# A nanobody against 4-hydroxybenzoyl-CoA thioesterase

The target is a 4-hydroxybenzoyl-CoA thioesterase from Sutterellaceae. The site spans a β-strand, a neighboring helix near the C-terminus and the loops around them. All structures here are computed, and each outcome is a forecast of how binding changes rather than a measurement.

Target sequence: MPTPISQEFIWSARVYFEDTDAGGVVYHASYLKFFERARTEFLRSLGWSQNALLEMKTCAFVVSDLSIQFKRPAKLDDELEIRSTLKSLRRASFVFDQRAYKGETLMTAAEVRVVCIDPLKGVPTAIPSPIFETIEKLLLVNPNATE

Starting nanobody: QVQLVESGGGSVQAGGSLRLSCAASGNIDDIDVMGWFRQAPGKEREGVAALITFKGKAYYADSVKGRFTVSLDNAKNTVYLQMNSLKPEDTALYYCAASEERRLGSLLAAEQYDYWGQGTQVTVSA

Co-folded model of the target and the binder:
Amino acid sequence: MPTPISQEFIWSARVYFEDTDAGGVVYHASYLKFFERARTEFLRSLGWSQNALLEMKTCAFVVSDLSIQFKRPAKLDDELEIRSTLKSLRRASFVFDQRAYKGETLMTAAEVRVVCIDPLKGVPTAIPSPIFETIEKLLLVNPNATE
Amino acid sequence: QVQLVESGGGSVQAGGSLRLSCAASGNIDDIDVMGWFRQAPGKEREGVAALITFKGKAYYADSVKGRFTVSLDNAKNTVYLQMNSLKPEDTALYYCAASEERRLGSLLAAEQYDYWGQGTQVTVSA
């Protein structure tokens, strides 16, 4: 058995003025941007840069479902640690579990389903094999990574 | 919608063999993983074996490893559990399970599976 490898990916963001309302509290929609950037960097760390993904003309990744829970407000100049893990995999989609922390305090949590869409037909299509196999290995080799 | 029907259960003496079958029907084209579970009276349901259908890769609980074998007949959309060297502690209601989605965690965990059969009884006499 190979040694388990952690699938948790950590990416940090500083809260800037543009991310907040007039009172300096992070606007709800800003968390969606932080989570999107974290997912982008997670895939990059696995070898899938934005350029590599754009050159895959048979698959466009889009968010199909998102659930989000706002627990505590983050504020201007906070540093948030976005912790992302892979939760599940289907032939045409996969799910991220994403959490924003300030220190050890959970600020916001989300589940995000990403679907591979055929850009010509506009329908779900199988995730390209290299990407599917990468995700598959993270799920199978590391069954308790989120504990 | 996926339907699973188990068969092949029965009574056998310790040391004997049985083969369970699980026939899958309905929208089965996207089924990725199938599993066998069992529940003895008064005990929690436990995973016994699992199969990733398109790879043919099997996983087993330590308690059955070397004695049980899971396999798939694609032409019949049927997964089998061959149970050899049966022991009285193998007595249980055996369930087939399936899922289109592979989730983080053990393939022997019930949370992996969306579809379940009604079960077939296996009884092993001392």
């Amino acid at each position: 058995m190979p040694t388990p490898i952690s699938q948790e990916f950590i990416w940090s963001a500083r809260v800037y003025f543009e991310d907040t309302d007039a009172g300096g509290v992070v606007y709800h929609a800003s968390y969606l941007k932080f989570f999107e950037r974290a997912r982008t960097e997670f895939l990059r760390s696995l070898g899938w840069s934005q350029n590599a993904l754009l050159e895959m003309k048979t698959c466009a990744f889009v968010v199909s479902d998102l659930s989000i829970q706002f627990k505590r407000p983050a504020k201007l100049d906070d540093e948030l640690e976005i912790r992302s893990t892979l939760k599940s995999l289907r032939r045409a989609s996969f799910v991220f579990d994403q959490r924003a922390y300030k220190g050890e305090t959970l600020m916001t949590a989300a589940e995000v389903r990403v679907v591979c869409i055929d850009p010509l037909k506009g329908v779900p299509t199988a995730i390209p094999s290299p990407i599917f196999e990468t995700i598959e290995k993270l799920l199978l080799v590391n069954p308790n990574a989120t504990e | 919608q996926v339907q699973l029907v188990e068969s092949g259960g029965g009574s056998v003496q310790a040391g004997g063999s049985l083969r369970l079958s699980c026939a899958a029907s309905g929208n089965i084209d996207d089924i990725d993983v199938m599993g066998w579970f069992r529940q003895a009276p008064g005990k929690e349901r436990e995973g016994v074996a699992a199969l990733i259908t398109f790879k043919g890769k099997a996983y087993y609980a330590d308690s059955v490893k070397g004695r049980f074998t899971v396999s798939l007949d694609n032409a019949k959309n049927t997964v089998y559990l061959q149970m050899n060297s049966l022991k009285p502690e193998d007595t249980a209601l055996y369930y087939c399970a399936a899922s289109e989605e592979r989730r983080l965690g053990s393939l022997l965990a019930a949370e992996q599976y969306d579809y379940w059969g009604q079960g077939t009884q296996v009884t092993v006499s001392a």

Numbering is sequential along each chain and follows no antibody scheme. Each round edits the incumbent, the best design so far.

In the starting model, the binder's CDR3 pairs with the target strand through backbone hydrogen bonds, Arg102 to Leu89 and Leu104 to Lys87. Its Glu100 and Glu101 form salt bridges with target Arg90. On the target helix, Phe132 meets CDR2's Phe54, while Glu136 pairs with the binder's Lys55 and Arg102.

## CDR3 along the target strand

Round 1 makes Leu107→Glu in CDR3, and the design is much less likely to bind, by the model. The leucine has no stable target contact, yet with glutamate no reliable pose emerges. Contacts do not explain this, though a charge may be unwelcome near target Leu140 or may unsettle the loop.

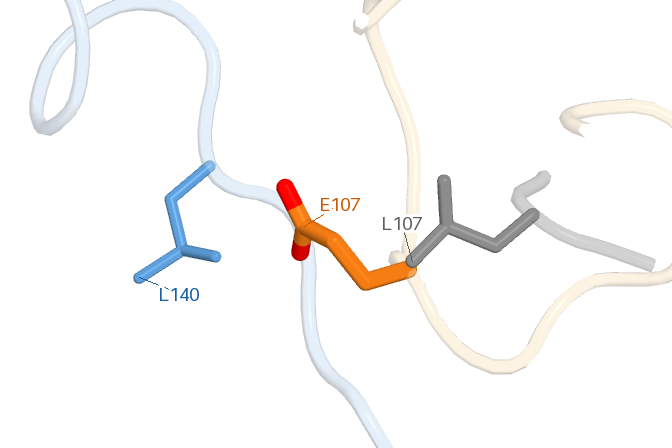
Leu107→Glu near target Leu140, with the old side chain in gray, the new one in orange and target residues in blue. Each close-up shows one of several predicted models, with close polar atoms joined by dashes; the text follows the consensus of the predictions, so the two can differ.

Round 2 tries Arg103→Tyr, also in CDR3, and the predicted effect is negative. The arginine only grazes target Lys87, Ser88 and Leu139, and the variant cannot be placed with confidence. Such light contacts leave the cause unclear.

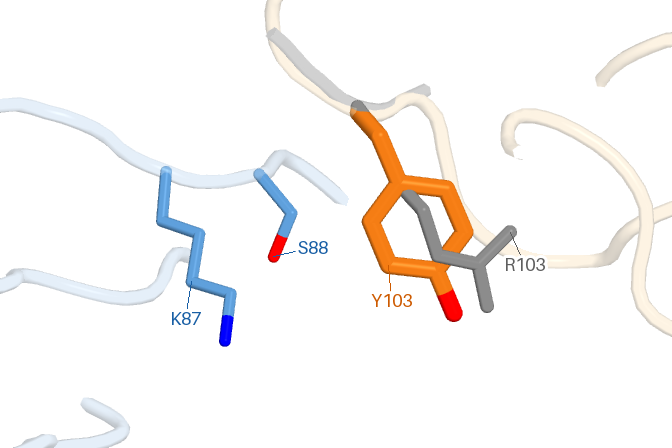
Arg103→Tyr beside target Lys87 and Ser88.

With Leu104→Val in round 3, the nanobody is predicted to bind better. Valine keeps the backbone bond to target Lys87 and the packing against Lys87 and Leu139, and adds Leu140. The binder's Arg102 and Leu107 now reach target Val141, and Ser106 reaches Pro143. A short, β-branched side chain favors strand geometry and may let the loop sit closer. This design becomes the incumbent.

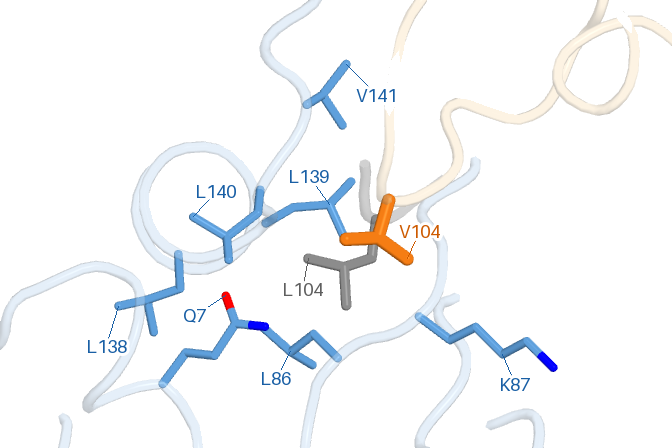
Leu104→Val among target residues including Lys87, Leu139, Leu140 and Val141.

Round 4 pairs Glu100→Arg/Ser106→Leu in CDR3, for a negative predicted effect. Position 100 gives up its salt bridge to target Arg90 and puts like charges near each other, a plausible cost. Position 106 moves from target Pro143 to Asn142, and a salt bridge between binder Asp30 and target Arg91 also disappears. Neither edit can be blamed alone.

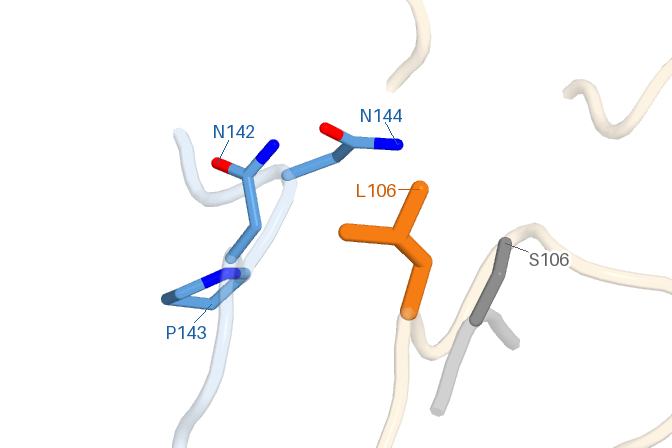
Ser106→Leu beside target Asn142, Pro143 and Asn144.

## CDR1, CDR3 and the loops beside the strand

Asp32→Lys, in CDR1, is round 5, and it is predicted to bind much worse. The aspartate makes no lasting target contact, and the lysine variant has no dependable pose. Extra positive charge near target Arg91 may be unfavorable in this incumbent, but no contact shows it.

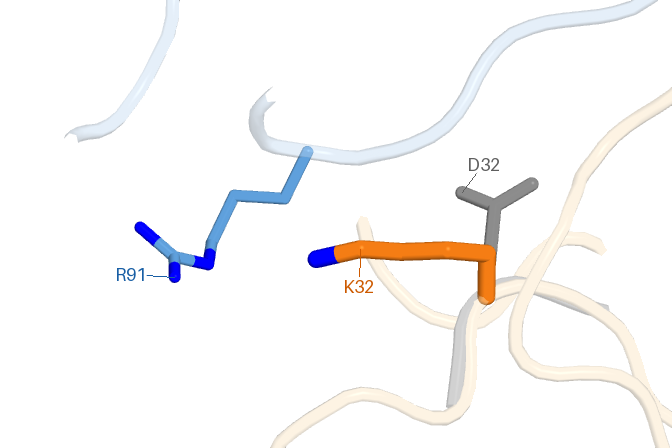
Asp32→Lys near target Arg91, with the variant laid onto the earlier design's pose.

In round 6, CDR3's Gly105→Leu has a strongly negative predicted effect. Glycine's backbone hydrogen-bonds to that of target Leu140 and Asn142, whereas leucine merely brushes Val141. Having no side chain probably lets the two backbones approach closely.

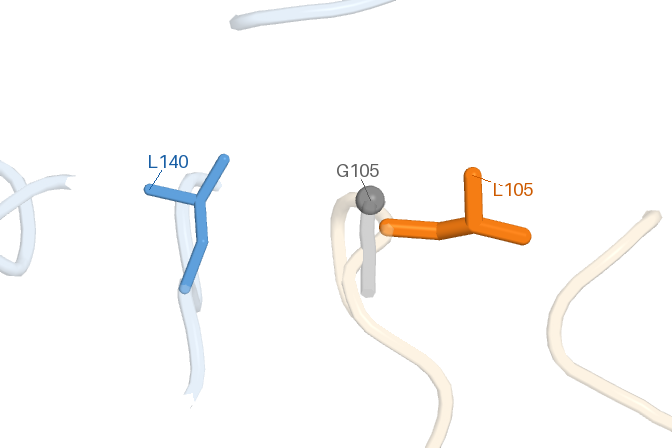
Gly105→Leu next to target Leu140.

Round 7 brings Arg102→Phe/Val104→Trp into CDR3, and the model finds binding far less likely. Phenylalanine keeps the backbone bond to target Leu89 and lies against Leu89, Phe132 and Leu140, but the Glu136 salt bridge is gone. Tryptophan loses the backbone bond to target Lys87, and the pose shifts. The two rings together may be too bulky for the strand pairing.

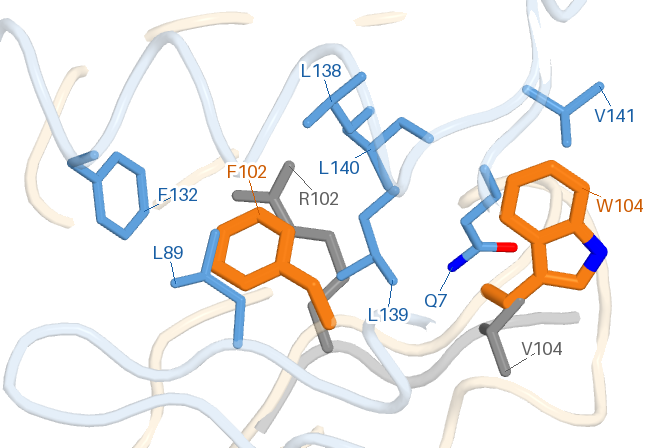
Arg102→Phe/Val104→Trp among target residues including Gln7, Leu89, Phe132 and Leu139.

Round 8 combines Asp30→Glu/Val104→Leu/Leu107→Phe across CDR1 and CDR3, and is predicted to bind worse. Glu30 keeps the salt bridge to target Arg91, and Phe107 keeps the contact with Val141. Leu104 retains its backbone bond but trades packing on target Lys87 and Leu140 for Pro4, Ile5 and Ser6. Undoing round 3 is a likely contributor, though it is not isolated here.

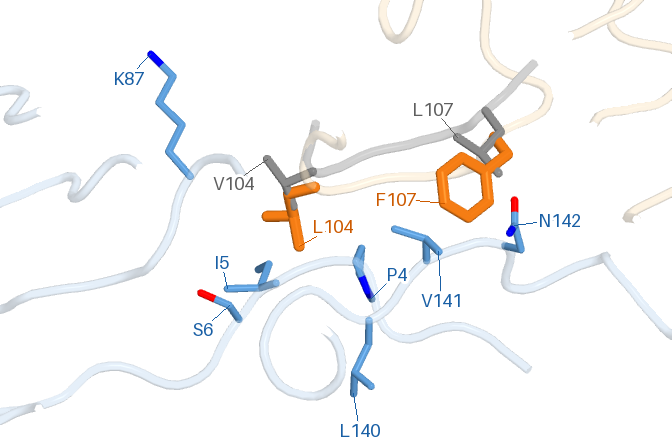
Val104→Leu/Leu107→Phe with target Pro4 to Ser6, Lys87 and Leu140 to Asn142.

For Glu100→Gln/Arg102→Tyr, the CDR3 edits of round 9, the predicted effect is sharply negative. No credible pose remains. The edits remove the charges that pair with target Arg90 and Glu136, and losing both anchors at once may explain the result.

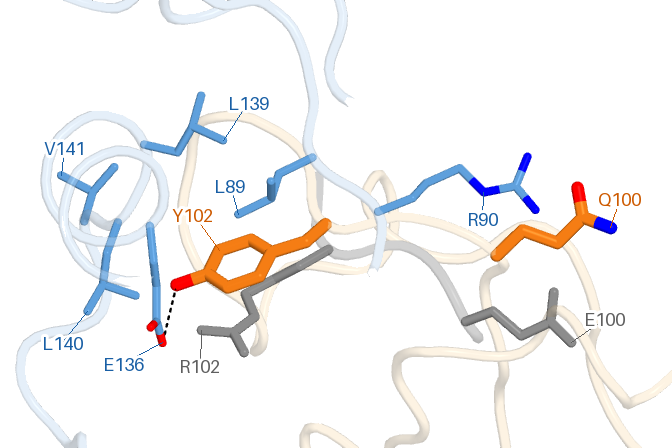
Glu100→Gln/Arg102→Tyr near target residues including Leu89, Arg90 and Glu136.

## The target helix and its surroundings

Round 10 changes CDR2 with Phe54→His/Lys55→Ser, making the design more likely to bind, by the model. In the incumbent, Phe54 no longer holds a steady contact. Histidine rests against target Phe132 and hydrogen-bonds to Glu136, while Ser55 gives up lysine's salt bridge to that glutamate. A polar ring plausibly suits a surface both aromatic and acidic. The credit is shared, and both edits are carried forward.

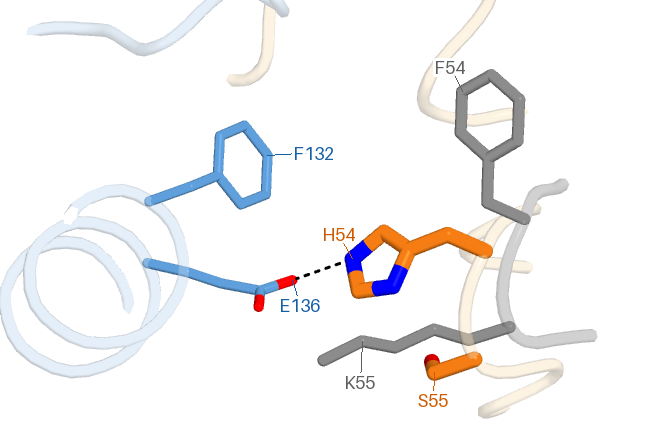
Phe54→His/Lys55→Ser facing target Phe132 and Glu136.

Arg102→Asn, alone in round 11, is predicted to bind far worse. Asparagine keeps the backbone bond to target Leu89 and packs against it, but loses the Glu136 salt bridge and the packing on Glu136 and Leu139. The pose moves. A short polar side chain seems unable to span the gap from strand to helix.

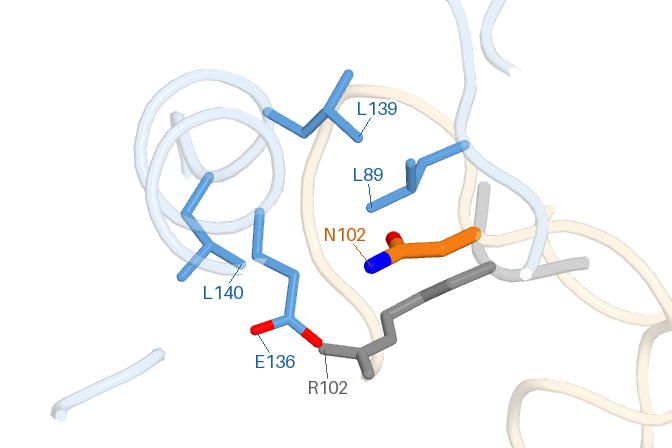
Arg102→Asn among target Leu89, Glu136, Leu139 and Leu140.

Round 12 trims all three CDRs with Asp30→Gly/Tyr59→Ser/Arg103→Ser, and binding becomes less likely in the model. Gly30 cannot form the salt bridge to target Arg91. Position 59 loses a faint touch on target Leu140, and position 103 still skims Lys87 and Ser88. The salt bridge is the clearest loss, though not a proven cause.

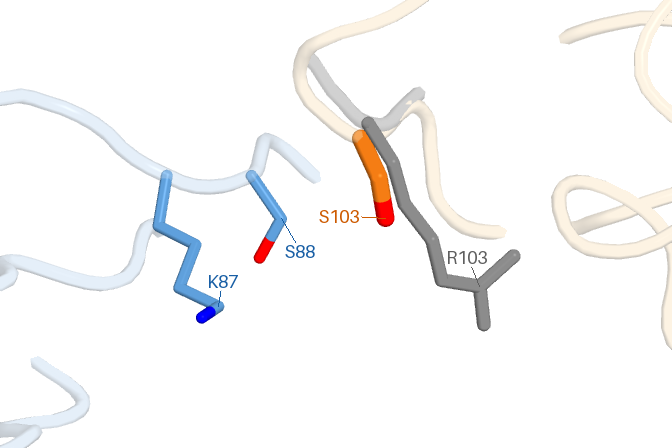
Arg103→Ser beside target Lys87 and Ser88.

The predicted effect of round 13, Asp30→Phe/His54→Arg/Gly105→Thr, is negative. Phe30 lies against target Arg91 but cannot pair with its charge. Arg54 stays on target Phe132 without histidine's hydrogen bond to Glu136. Position 105 only grazes target Asn142 before and after, so the lost polar contacts are the more visible explanation.

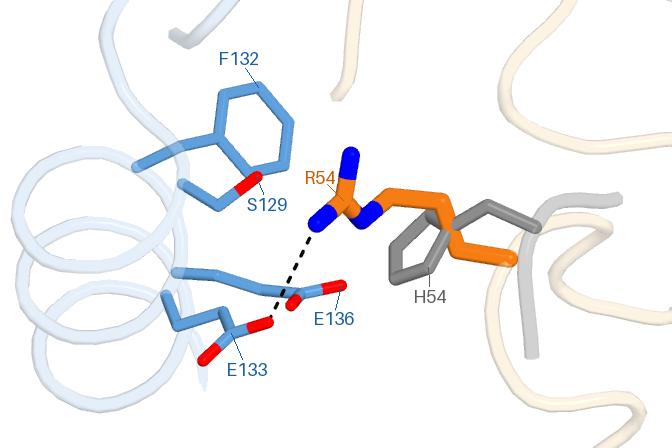
His54→Arg facing target Ser129, Phe132, Glu133 and Glu136.

Round 14 applies Ile52→Pro/Tyr59→Phe/Glu100→Leu to CDR2 and CDR3, leaving the design much less likely to bind, by the model. Leu100 loses the salt bridge to target Arg90, and the binder's Glu101 and His54 lose their hydrogen bonds to Ser88 and Glu136. Phe59 gains packing on target Leu140, evidently too little to compensate. Position 52 remains marginal to the interface, though proline could distort CDR2.

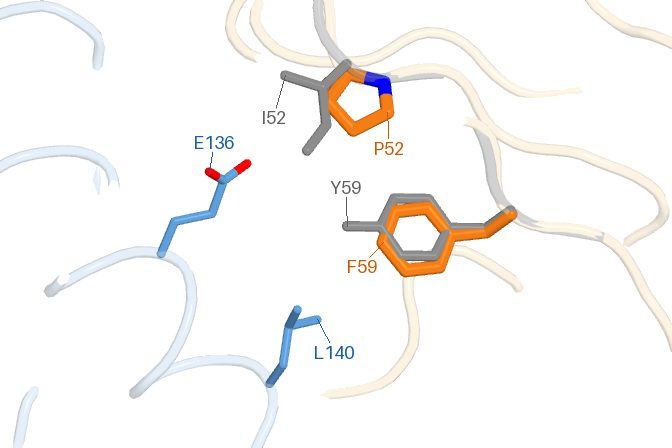
Ile52→Pro/Tyr59→Phe near target Glu136 and Leu140, with the old binder laid onto the new pose.

## Between strand and helix

Round 15 makes Asp32→Lys/Ile52→Ala/Arg102→Ile, one edit in each CDR, and the predicted effect is positive. Ile102 keeps the backbone bond to target Leu89. It forfeits the Glu136 salt bridge but packs against Leu89, Phe132, Glu136, Leu139 and Leu140, a largely hydrophobic hollow. Lys32 now lies against target Arg91 and Phe132, while Ala52, like the isoleucine before it, hardly meets Glu136.

The pose shifts, and the binder's His54 exchanges its hydrogen bond to target Glu136 for one to Ser129. Lys32 was unfavorable alone in round 5, so its fit probably depends on the changed surroundings. No edit is isolated, and all three enter the incumbent.

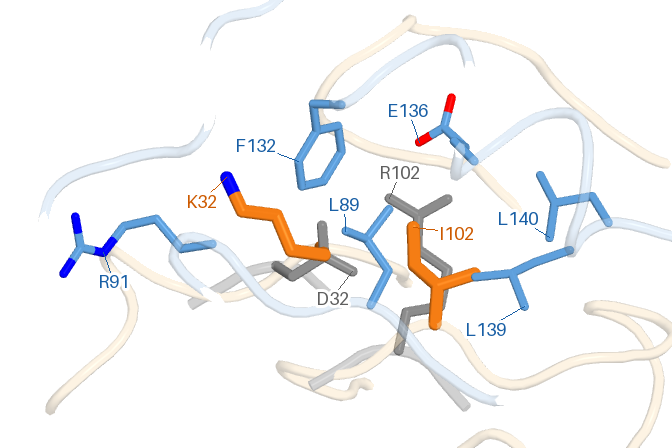
Asp32→Lys/Arg102→Ile among target Leu89, Arg91, Phe132, Glu136, Leu139 and Leu140.

Ser55→Lys in round 16 leaves predicted binding about the same. In this pose, the CDR2 serine hydrogen-bonds to target Glu136, and lysine instead forms a salt bridge with Glu133. One polar contact appears to replace another of similar worth, and the incumbent keeps serine.

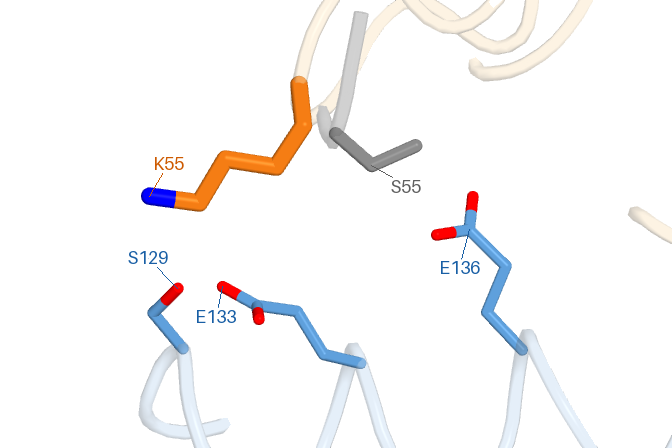
Ser55→Lys beside target Ser129, Glu133 and Glu136.

With Ile102→Arg/Val104→Ile in CDR3, round 17 is predicted to bind much worse. Arginine restores the salt bridge to target Glu136 but loses packing on Leu89, Phe132 and Leu140. Ile104 keeps its backbone bond, leaving target Pro4, Ile5 and Ser6 for Lys87, Leu139 and Val141. This is consistent with hydrophobic filling at 102 outweighing the salt bridge, although the second edit may share the blame.

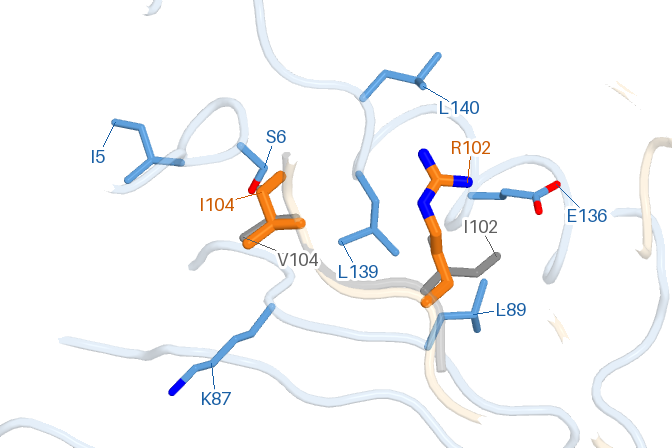
Ile102→Arg/Val104→Ile among target residues including Lys87, Leu89, Glu136 and Leu139.

## The whole interface

The best design overall comes from round 15 and carries Asp32→Lys/Ile52→Ala/Phe54→His/Lys55→Ser/Arg102→Ile/Leu104→Val. It is predicted to bind far better than the start, with a confidently modelled interface.

Final nanobody: QVQLVESGGGSVQAGGSLRLSCAASGNIDDIKVMGWFRQAPGKEREGVAALATHSGKAYYADSVKGRFTVSLDNAKNTVYLQMNSLKPEDTALYYCAASEEIRVGSLLAAEQYDYWGQGTQVTVSA

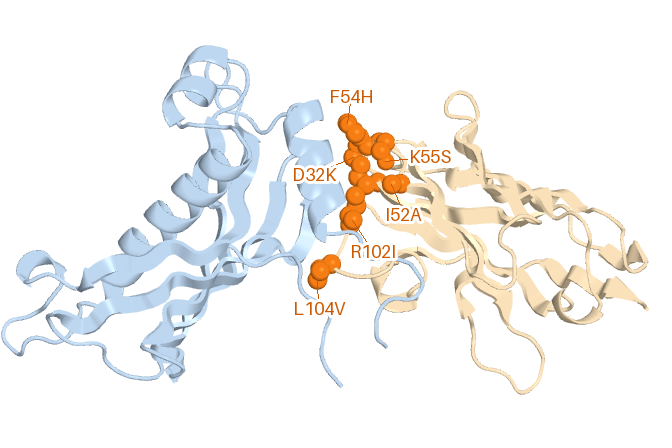
The final complex, with the target in pale blue, the binder in pale orange and the side chains that differ from the start as orange spheres.

The predictions favor a CDR3 that pairs with the backbone of target Lys87 and Leu89. Binder position 104 does best with compact valine, and 105 with glycine, whose backbone bonds to target Leu139 and Val141 in the final model. At 102, isoleucine fills the hollow between strand and helix, at least alongside Lys32 and Ala52.

Around that core, the model prefers acids at binder positions 30, 100 and 101 facing target Arg91 and Arg90. Edits at 30 and 100 came only in combinations, and 101 was never varied. Histidine at 54 suits target Ser129 and Phe132, while 55 accepts serine or lysine beside the helix's glutamates.

The predictions argue against asparagine at 102, leucine at 105, glutamate at 107, tyrosine at 103 and lysine at 32 without its accompanying edits. Less directly, they discourage large rings at 102 and 104, and removing the acids that face the target's arginines.